# Nanobody variants against the ATP synthase epsilon chain

Target, the ATP synthase epsilon chain from Alphaproteobacteria: MAETESIFVKILTPEKPFLVKEVSSVEVPAQNGPYLVLPRRAPAMKLLKQGVIVLTEEGKTERYLTTDGVIKIRDNGCTILVKEALNVEDVNLDEIKKRLAVFEEKENRGEPLEAPEIKKKAFLQAAVGYFEKRTVP

Starting nanobody, numbered sequentially along the chain: QVQLVESGGGLVQPRGSLRLSCAASGFTFSLAMMSWYRQAPGKEREMVSTIFIKSGRANYSDSVKGRFTISRDNAKNTVYLHMNSLKPEDTAVYYCNAETLDGEPWGQGTQVTVSS

Predicted complex (target, then binder):
């Protein structure tokens, strides 16, 4: 009857939905440290730092790099709102490097990056680093 | 267009049975979590049962455990609520809801009345 130990996770971005999935747990980079979302957690809302969201289903993990954002926790699941997300095993590395080159060219010309550009560059650099390491489960 | 269409409500005697249906269209059914909620007059809407369409895993509120069964038919994009051992306190409008990648649509509801 109450044998199910799953939650429904939704990751959304402003441009388009990123994913929905049934999982056993979600680990998120909350501002106060890693936070583990399990079935039947009390409703809550938490701010998230840029980092890796870990989804676990039947002993298997999936990792998603996201910007800072917020998680809304409900009794049957959670919704994660971020500006950008990517599956670290499914990254188009060439496209990420092209996006990084735009910022690097601007810097090479002596033009300072604005605060949003600095954050975006850091996110893209993290994506490259994560993809090139791909030994992390 | 996203749609959820409930059917199967009606009048039933205590200890009777009913099957509700919710036909879904306009979204990826296999990625959704589908739910039945109910709202009795003067009460807040409450969760009755949920089902994760891909896995078939289901959850039930304590008030309906052992009496109600949720199921799905992936070929018909349809979720069912099999209600057995009905009680007068099960009288309510029953709503189908989906949590999907693109939204959280609701059906219009179907009335279930358990007469004394």

All structures and changes in binding described here were predicted computationally, and none was confirmed by measurement.

## The binder's position 59 and CDR1

N59Q, in CDR2, probably improved binding. The binder's Asn59 had made no persistent contact with the target. Gln59 rested against the target's Glu5 and formed hydrogen bonds with Asn76 and the backbone of Ser6. Glutamine carries the same amide as asparagine on a chain one carbon longer, and that extra reach plausibly brought these partners within range.

Elsewhere, the binder's Tyr37 gained a hydrogen bond to the target's Asp75 and its Glu104 gained a salt bridge to Arg74, while its Leu101 lost contact with Leu19. The benefit may therefore have been spread across the interface. This variant became the parent sequence.

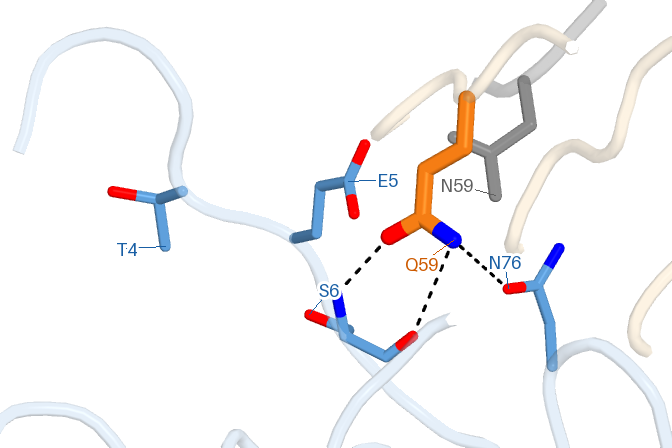
N59Q is shown with the old side chain in gray, the new one in orange and the target's Thr4, Glu5, Ser6 and Asn76 in blue. The close-ups each come from a single predicted structure, whose polar contacts are dashed; a bond that most other predictions lack is treated as absent in the text.

L31F, in CDR1, probably produced a weaker binder than the parent sequence. The binder's Leu31 had only grazed the target's Phe8 and Val20, and Phe31 did no more. The larger aromatic side chain thus added no real packing, although the contacts did not explain why it fared worse. Leu31 was retained.

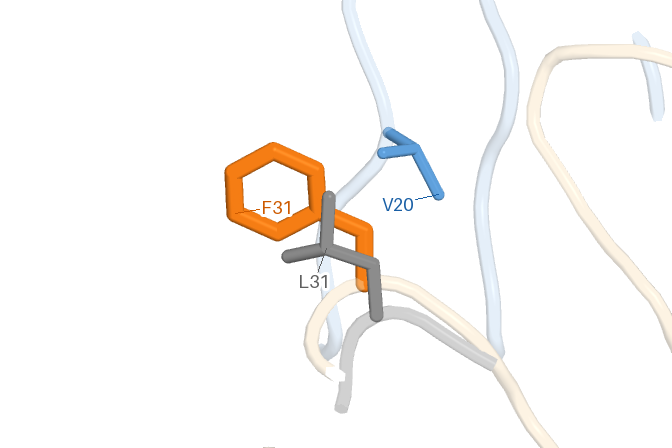
L31F is shown with the target's Val20.

## CDR2 at the target's Phe8 and Glu22

Introduced into the parent sequence, S55Y was a large setback for predicted binding. The binder's Ser55, in CDR2, had formed a hydrogen bond with the target's Glu22, whereas the variant could not be placed reliably on the target. Tyrosine also has a hydroxyl, but holds it at the far end of a bulky ring, which presumably could not reproduce serine's short-range bond. The change was discarded.

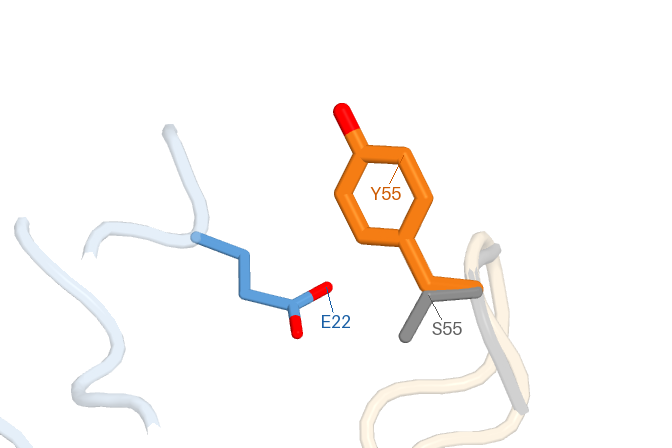
S55Y is overlaid on the pose of the parent sequence, with the target's Glu22.

Modeling suggested that F52L greatly loosened binding relative to the parent sequence. The binder's Phe52, also in CDR2, had lain against the target's Ser6, Ile7, Phe8 and Glu22, and no dependable binding mode emerged with Leu52. Leucine preserves hydrophobicity but lacks the broad, flat face of a ring, which may be needed to cover this patch. Phe52 was kept.

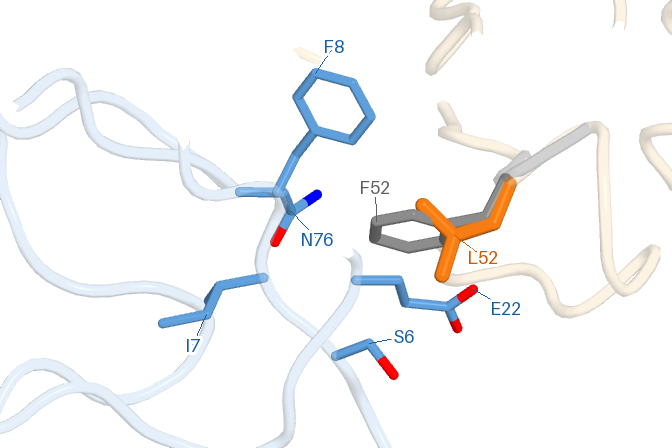
F52L is superimposed on the pose of the parent sequence, with the target's Ser6, Ile7, Phe8, Glu22 and Asn76.

Predicted affinity was severely compromised by S55Q. The binder's Ser55 had bonded to the target's Glu22, but the complex with Gln55 was too uncertain for contacts to be assigned. An amide can donate a hydrogen bond to a carboxylate, so the difficulty more likely lay in glutamine's length or shape than in its polarity. The parent sequence stayed as it was.

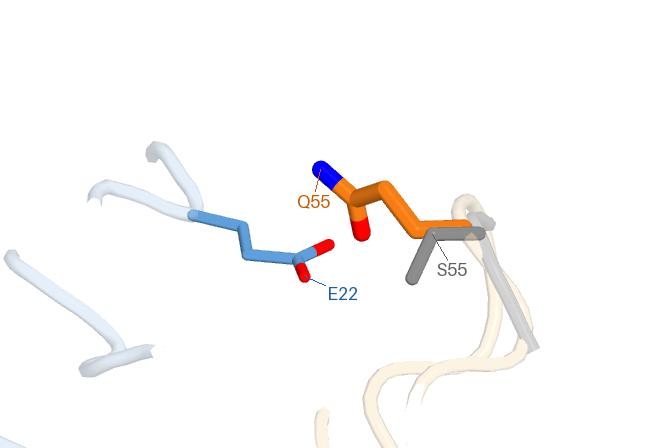
S55Q is laid onto the pose of the parent sequence, with the target's Glu22.

## CDR3 and CDR2 along the target's strands

Compared with the parent sequence, the predicted outcome of L101I was neither a gain nor a loss. The binder's Leu101, in CDR3, had packed against the target's Pro17 and Val20, and Ile101 met the same residues. This nonpolar patch apparently accepted either isomer, regardless of where the side chain branched. The change was not carried forward.

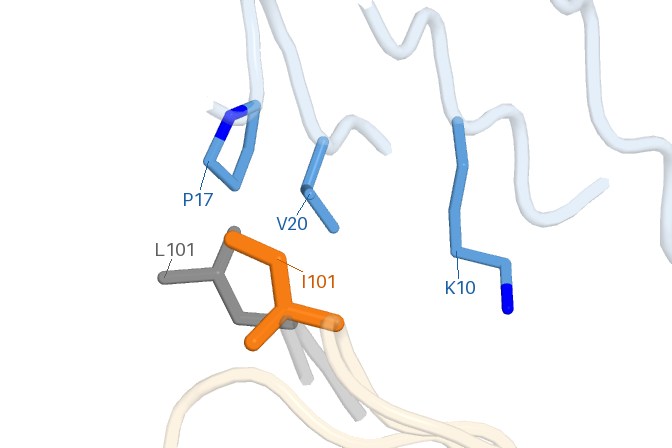
L101I is shown with the target's Lys10, Pro17 and Val20.

F52N probably impaired binding severely. The ring of the binder's Phe52 had covered the target's Ser6, Ile7, Phe8 and Glu22, and its replacement left no credible model of the complex. Asparagine is both smaller and polar, so it would be expected to supply little of that packing surface. The change was dropped.

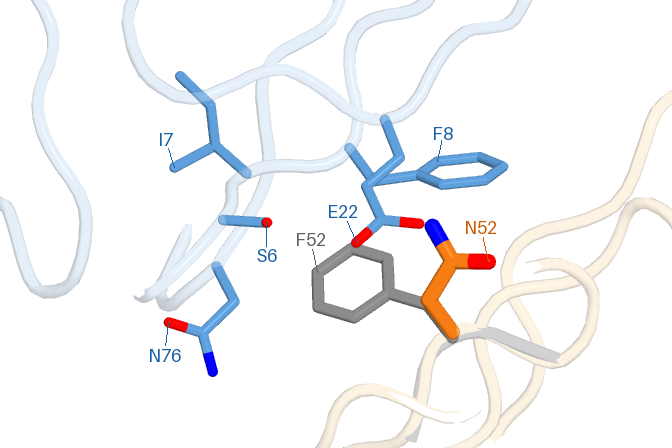
F52N is overlaid on the pose of the parent sequence, with the target's Ser6, Ile7, Phe8, Glu22 and Asn76.

E99T, in CDR3, was probably a neutral change for binding. In the parent sequence, the binder's Glu99 had packed against the target's Phe8 and Lys10 and formed salt bridges with Lys10 and Arg74. Thr99 kept only the contact with Phe8, while the binder's Leu101 regained its contact with the target's Leu19.

The loss of both salt bridges at no evident cost suggested that they had contributed little overall. Charged groups must shed water to pair at an interface, and that penalty can cancel their attraction. The parent sequence kept Glu99.

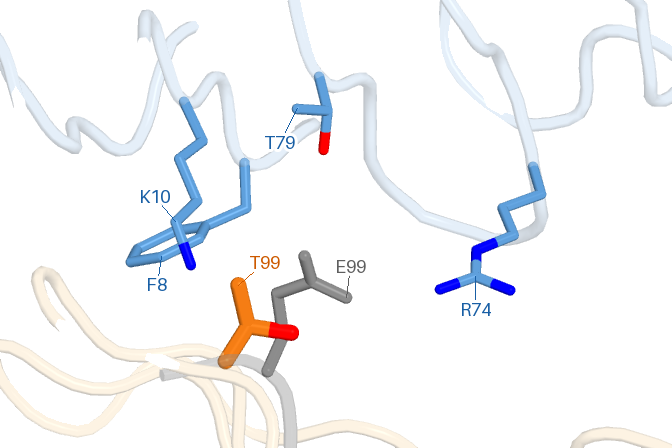
E99T is shown with the target's Phe8, Lys10, Arg74 and Thr79.

When introduced into the parent sequence, E99Q was an improvement for predicted binding. Like threonine, the binder's Gln99 gave up the salt bridges to the target's Lys10 and Arg74 and the packing against Lys10, retaining only the contact with Phe8.

Removal of the charge could not be the whole explanation, since Thr99 had also removed it without benefit. One possibility is that glutamine preserved glutamate's length and shape while being less costly to bury beside an aromatic ring, but the contacts at this position did not distinguish the two variants. The E99Q variant, which also carried N59Q, became the parent sequence.

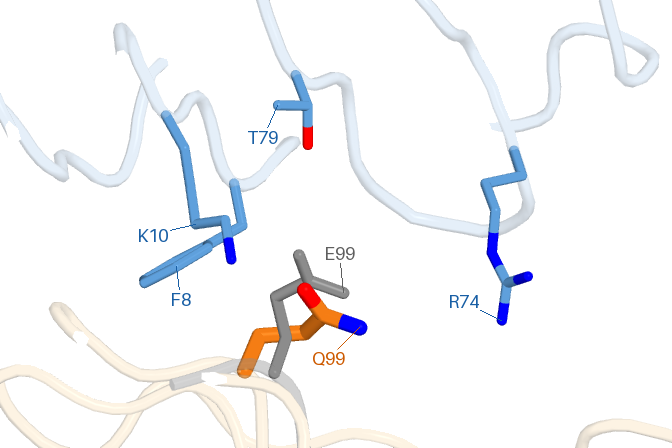
E99Q is shown with the target's Phe8, Lys10, Arg74 and Thr79.

Modeling indicated that S55N made binding much looser than that of the parent sequence. The binder's Ser55 had supplied a hydrogen bond to the target's Glu22, and with Asn55 the nanobody found no well-defined position on the target. Shortening the amide side chain relative to glutamine was thus no remedy, consistent with a site suited to serine's small size and particular geometry. Ser55 remained.

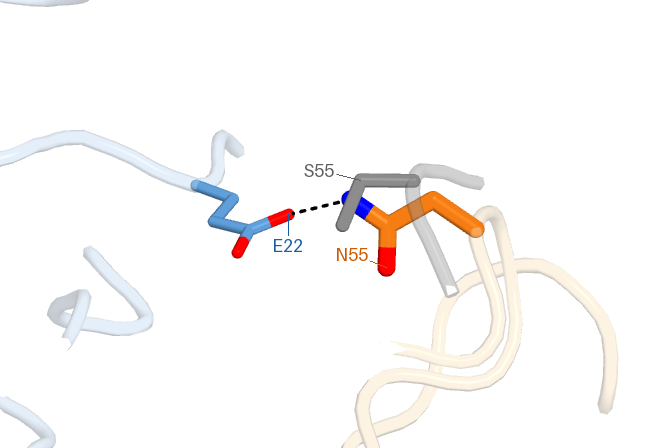
S55N is superimposed on the pose of the parent sequence, with the target's Glu22.

The expected affinity with T100Y, in CDR3, fell below that of the parent sequence. The binder's Thr100 had made only glancing contact with the target's Lys10 and Val20. Tyr100 formed a hydrogen bond to Lys10 through its backbone, and the neighboring Gln99 gained one to Lys10 as well.

Neither bond involved the new ring, and the contacts did not account for the decline. Additional hydrogen bonds in a model were evidently no guarantee of a better prediction. The change was not adopted.

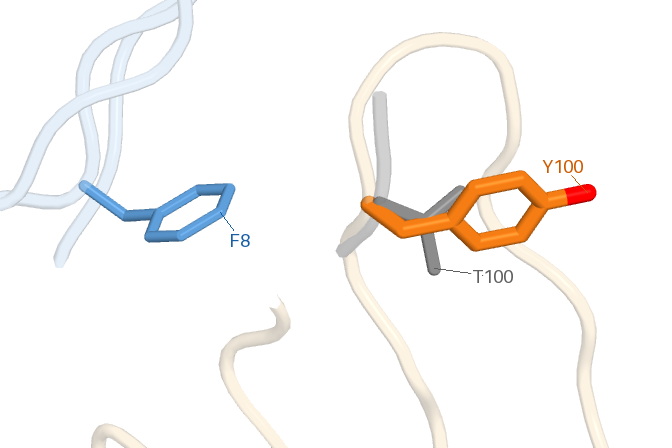
T100Y is shown with the target's Phe8.

## CDR2 at the target's N-terminal region and Asp75–Asn76 loop

With the parent sequence as the point of comparison, the computed outcome of R57N was a large loss of binding. The binder's Arg57, in CDR2, had formed hydrogen bonds with the target's Ser6 and the backbone of Thr4, together with a salt bridge to Glu22. No trustworthy complex was obtained with Asn57.

Arginine's long side chain ends in a positively charged group that can serve several acceptors at once. A short, neutral amide probably could neither span these partners nor complement this acidic part of the target. Arg57 was preserved.

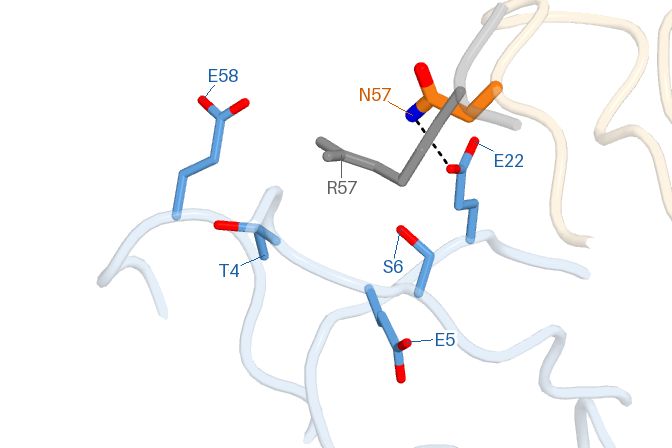
R57N is laid onto the pose of the parent sequence, with the target's Thr4, Glu5, Ser6, Glu22 and Glu58.

F52Y probably weakened binding by a wide margin. Although tyrosine retained the ring with which the binder's Phe52 had contacted the target's Ser6, Ile7, Phe8 and Glu22, the variant's placement was unresolved. Aromatic character alone was therefore insufficient. The added hydroxyl may have lacked either room or a polar partner, and the change was set aside.

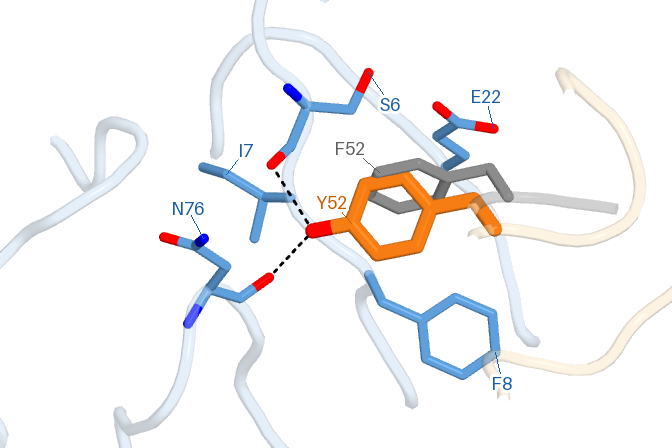
F52Y is overlaid on the pose of the parent sequence, with the target's Ser6, Ile7, Phe8, Glu22 and Asn76.

S55T probably gave a far poorer binder than the parent sequence. The binder's Thr55 maintained serine's hydrogen bond to the target's Glu22 and also packed against that residue. The losses appeared elsewhere: the binder's Met33 no longer touched the target's Asn76, its Thr50 lost a hydrogen bond to Asn76, and its Asp62 lost a salt bridge to Arg40.

Threonine's extra methyl group may have shifted the loop or the whole nanobody enough to disturb these contacts. Together with the tyrosine, glutamine and asparagine variants, this suggested that position 55 had little room for anything larger than serine, even when the hydrogen bond survived. The change was not kept.

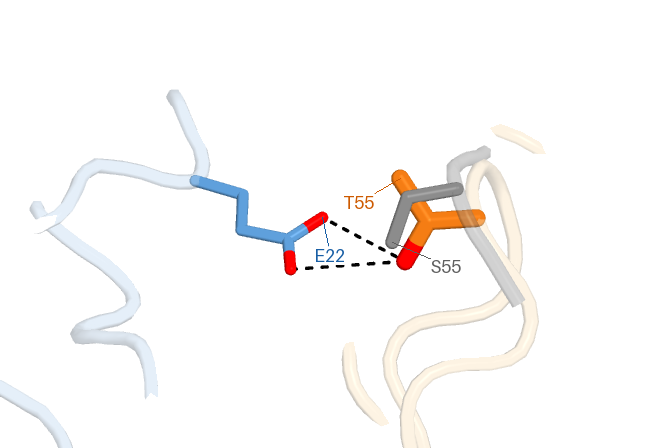
S55T is shown with the target's Glu22.

Placed in the parent sequence, F52T was a major setback for computed binding. The binder's Phe52 had spanned the target's Ser6, Ile7, Phe8 and Glu22, whereas Thr52 yielded no convincing bound arrangement. A small, branched, polar side chain would likely leave much of that surface uncovered. Along with the leucine, asparagine and tyrosine results, this implied a close fit to phenylalanine itself, which stayed in place.

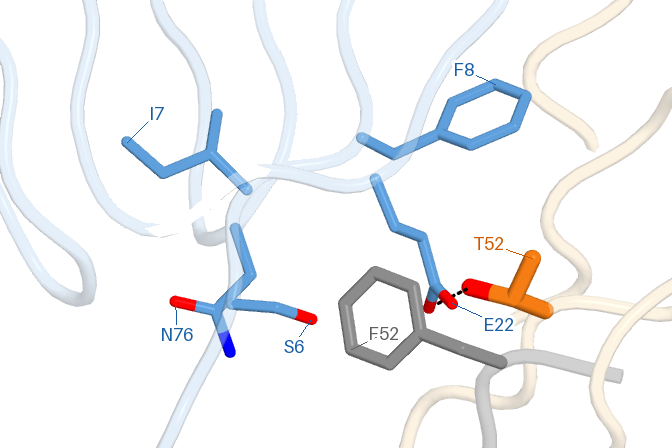
F52T is superimposed on the pose of the parent sequence, with the target's Ser6, Ile7, Phe8, Glu22 and Asn76.

The modeled complex suggested that T50Q tightened binding relative to the parent sequence. The binder's Thr50, in CDR2, had packed against the target's Asn76 and formed a hydrogen bond with it. Gln50 kept a hydrogen bond to Asn76 and added one to the backbone of Asp75. Its longer side chain, with both a donor and an acceptor, plausibly engaged this polar loop more fully.

The predicted gain came even though the binder's Met33 lost its contact with Asn76 and its Gln59 lost the hydrogen bond to that residue. The change was carried forward.

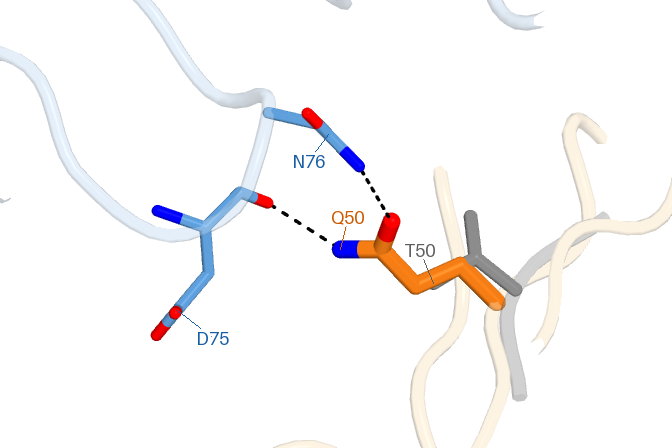
T50Q is shown with the target's Asp75 and Asn76.

## The assembled interface

The best design combined T50Q, N59Q and E99Q. It was predicted to bind far better than the starting nanobody, and its interface was modeled with confidence.

Final nanobody: QVQLVESGGGLVQPRGSLRLSCAASGFTFSLAMMSWYRQAPGKEREMVSQIFIKSGRAQYSDSVKGRFTISRDNAKNTVYLHMNSLKPEDTAVYYCNAQTLDGEPWGQGTQVTVSS

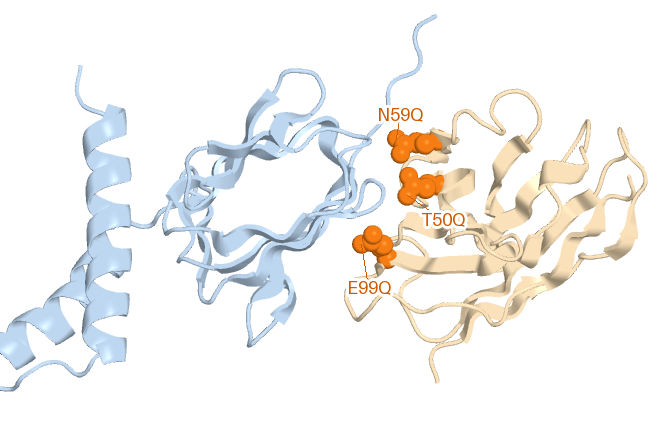
The whole final complex is shown with the target in pale blue, the binder in pale orange and the side chains that differ from the start as orange spheres.

## What the predictions favored against this target

The predictions depended most on three CDR2 residues of the binder that converged on the target's Glu22. They favored phenylalanine at position 52 to cover Ser6, Ile7, Phe8 and Glu22, a compact serine at 55 to bond with Glu22, and a long, positive arginine at 57 to link Glu22 with Thr4 and Ser6. Every replacement tried at these positions was strongly disfavored, including the conservative F52Y and S55T.

Around this core, the predictions favored glutamine at binder position 50 to reach the target's Asp75 and Asn76, at 59 to reach Glu5 and the Ser6 backbone, and at 99 to lie against Phe8, where a negative charge was dispensable. Position 101 accepted leucine or isoleucine against the target's Pro17 and Val20.

Further contacts in the final model were not tested by substitution. The binder's Met33 met the target's Phe8, Tyr37 and Met47 met Asp75, and the Tyr60 backbone bonded to Arg40. The binder's Asp62, Lys65 and Glu104 formed salt bridges with the target's Arg40, Glu3 and Lys10, respectively, although Lys65 also lay near the like-charged Arg40.

The predictions argued against enlarging Ser55, shortening and neutralizing Arg57, altering the Phe52 ring, or adding the aromatic side chains tried at the marginal positions 31 and 100. They favored leaving the CDR2 core intact and placing long, neutral polar side chains at positions 50, 59 and 99.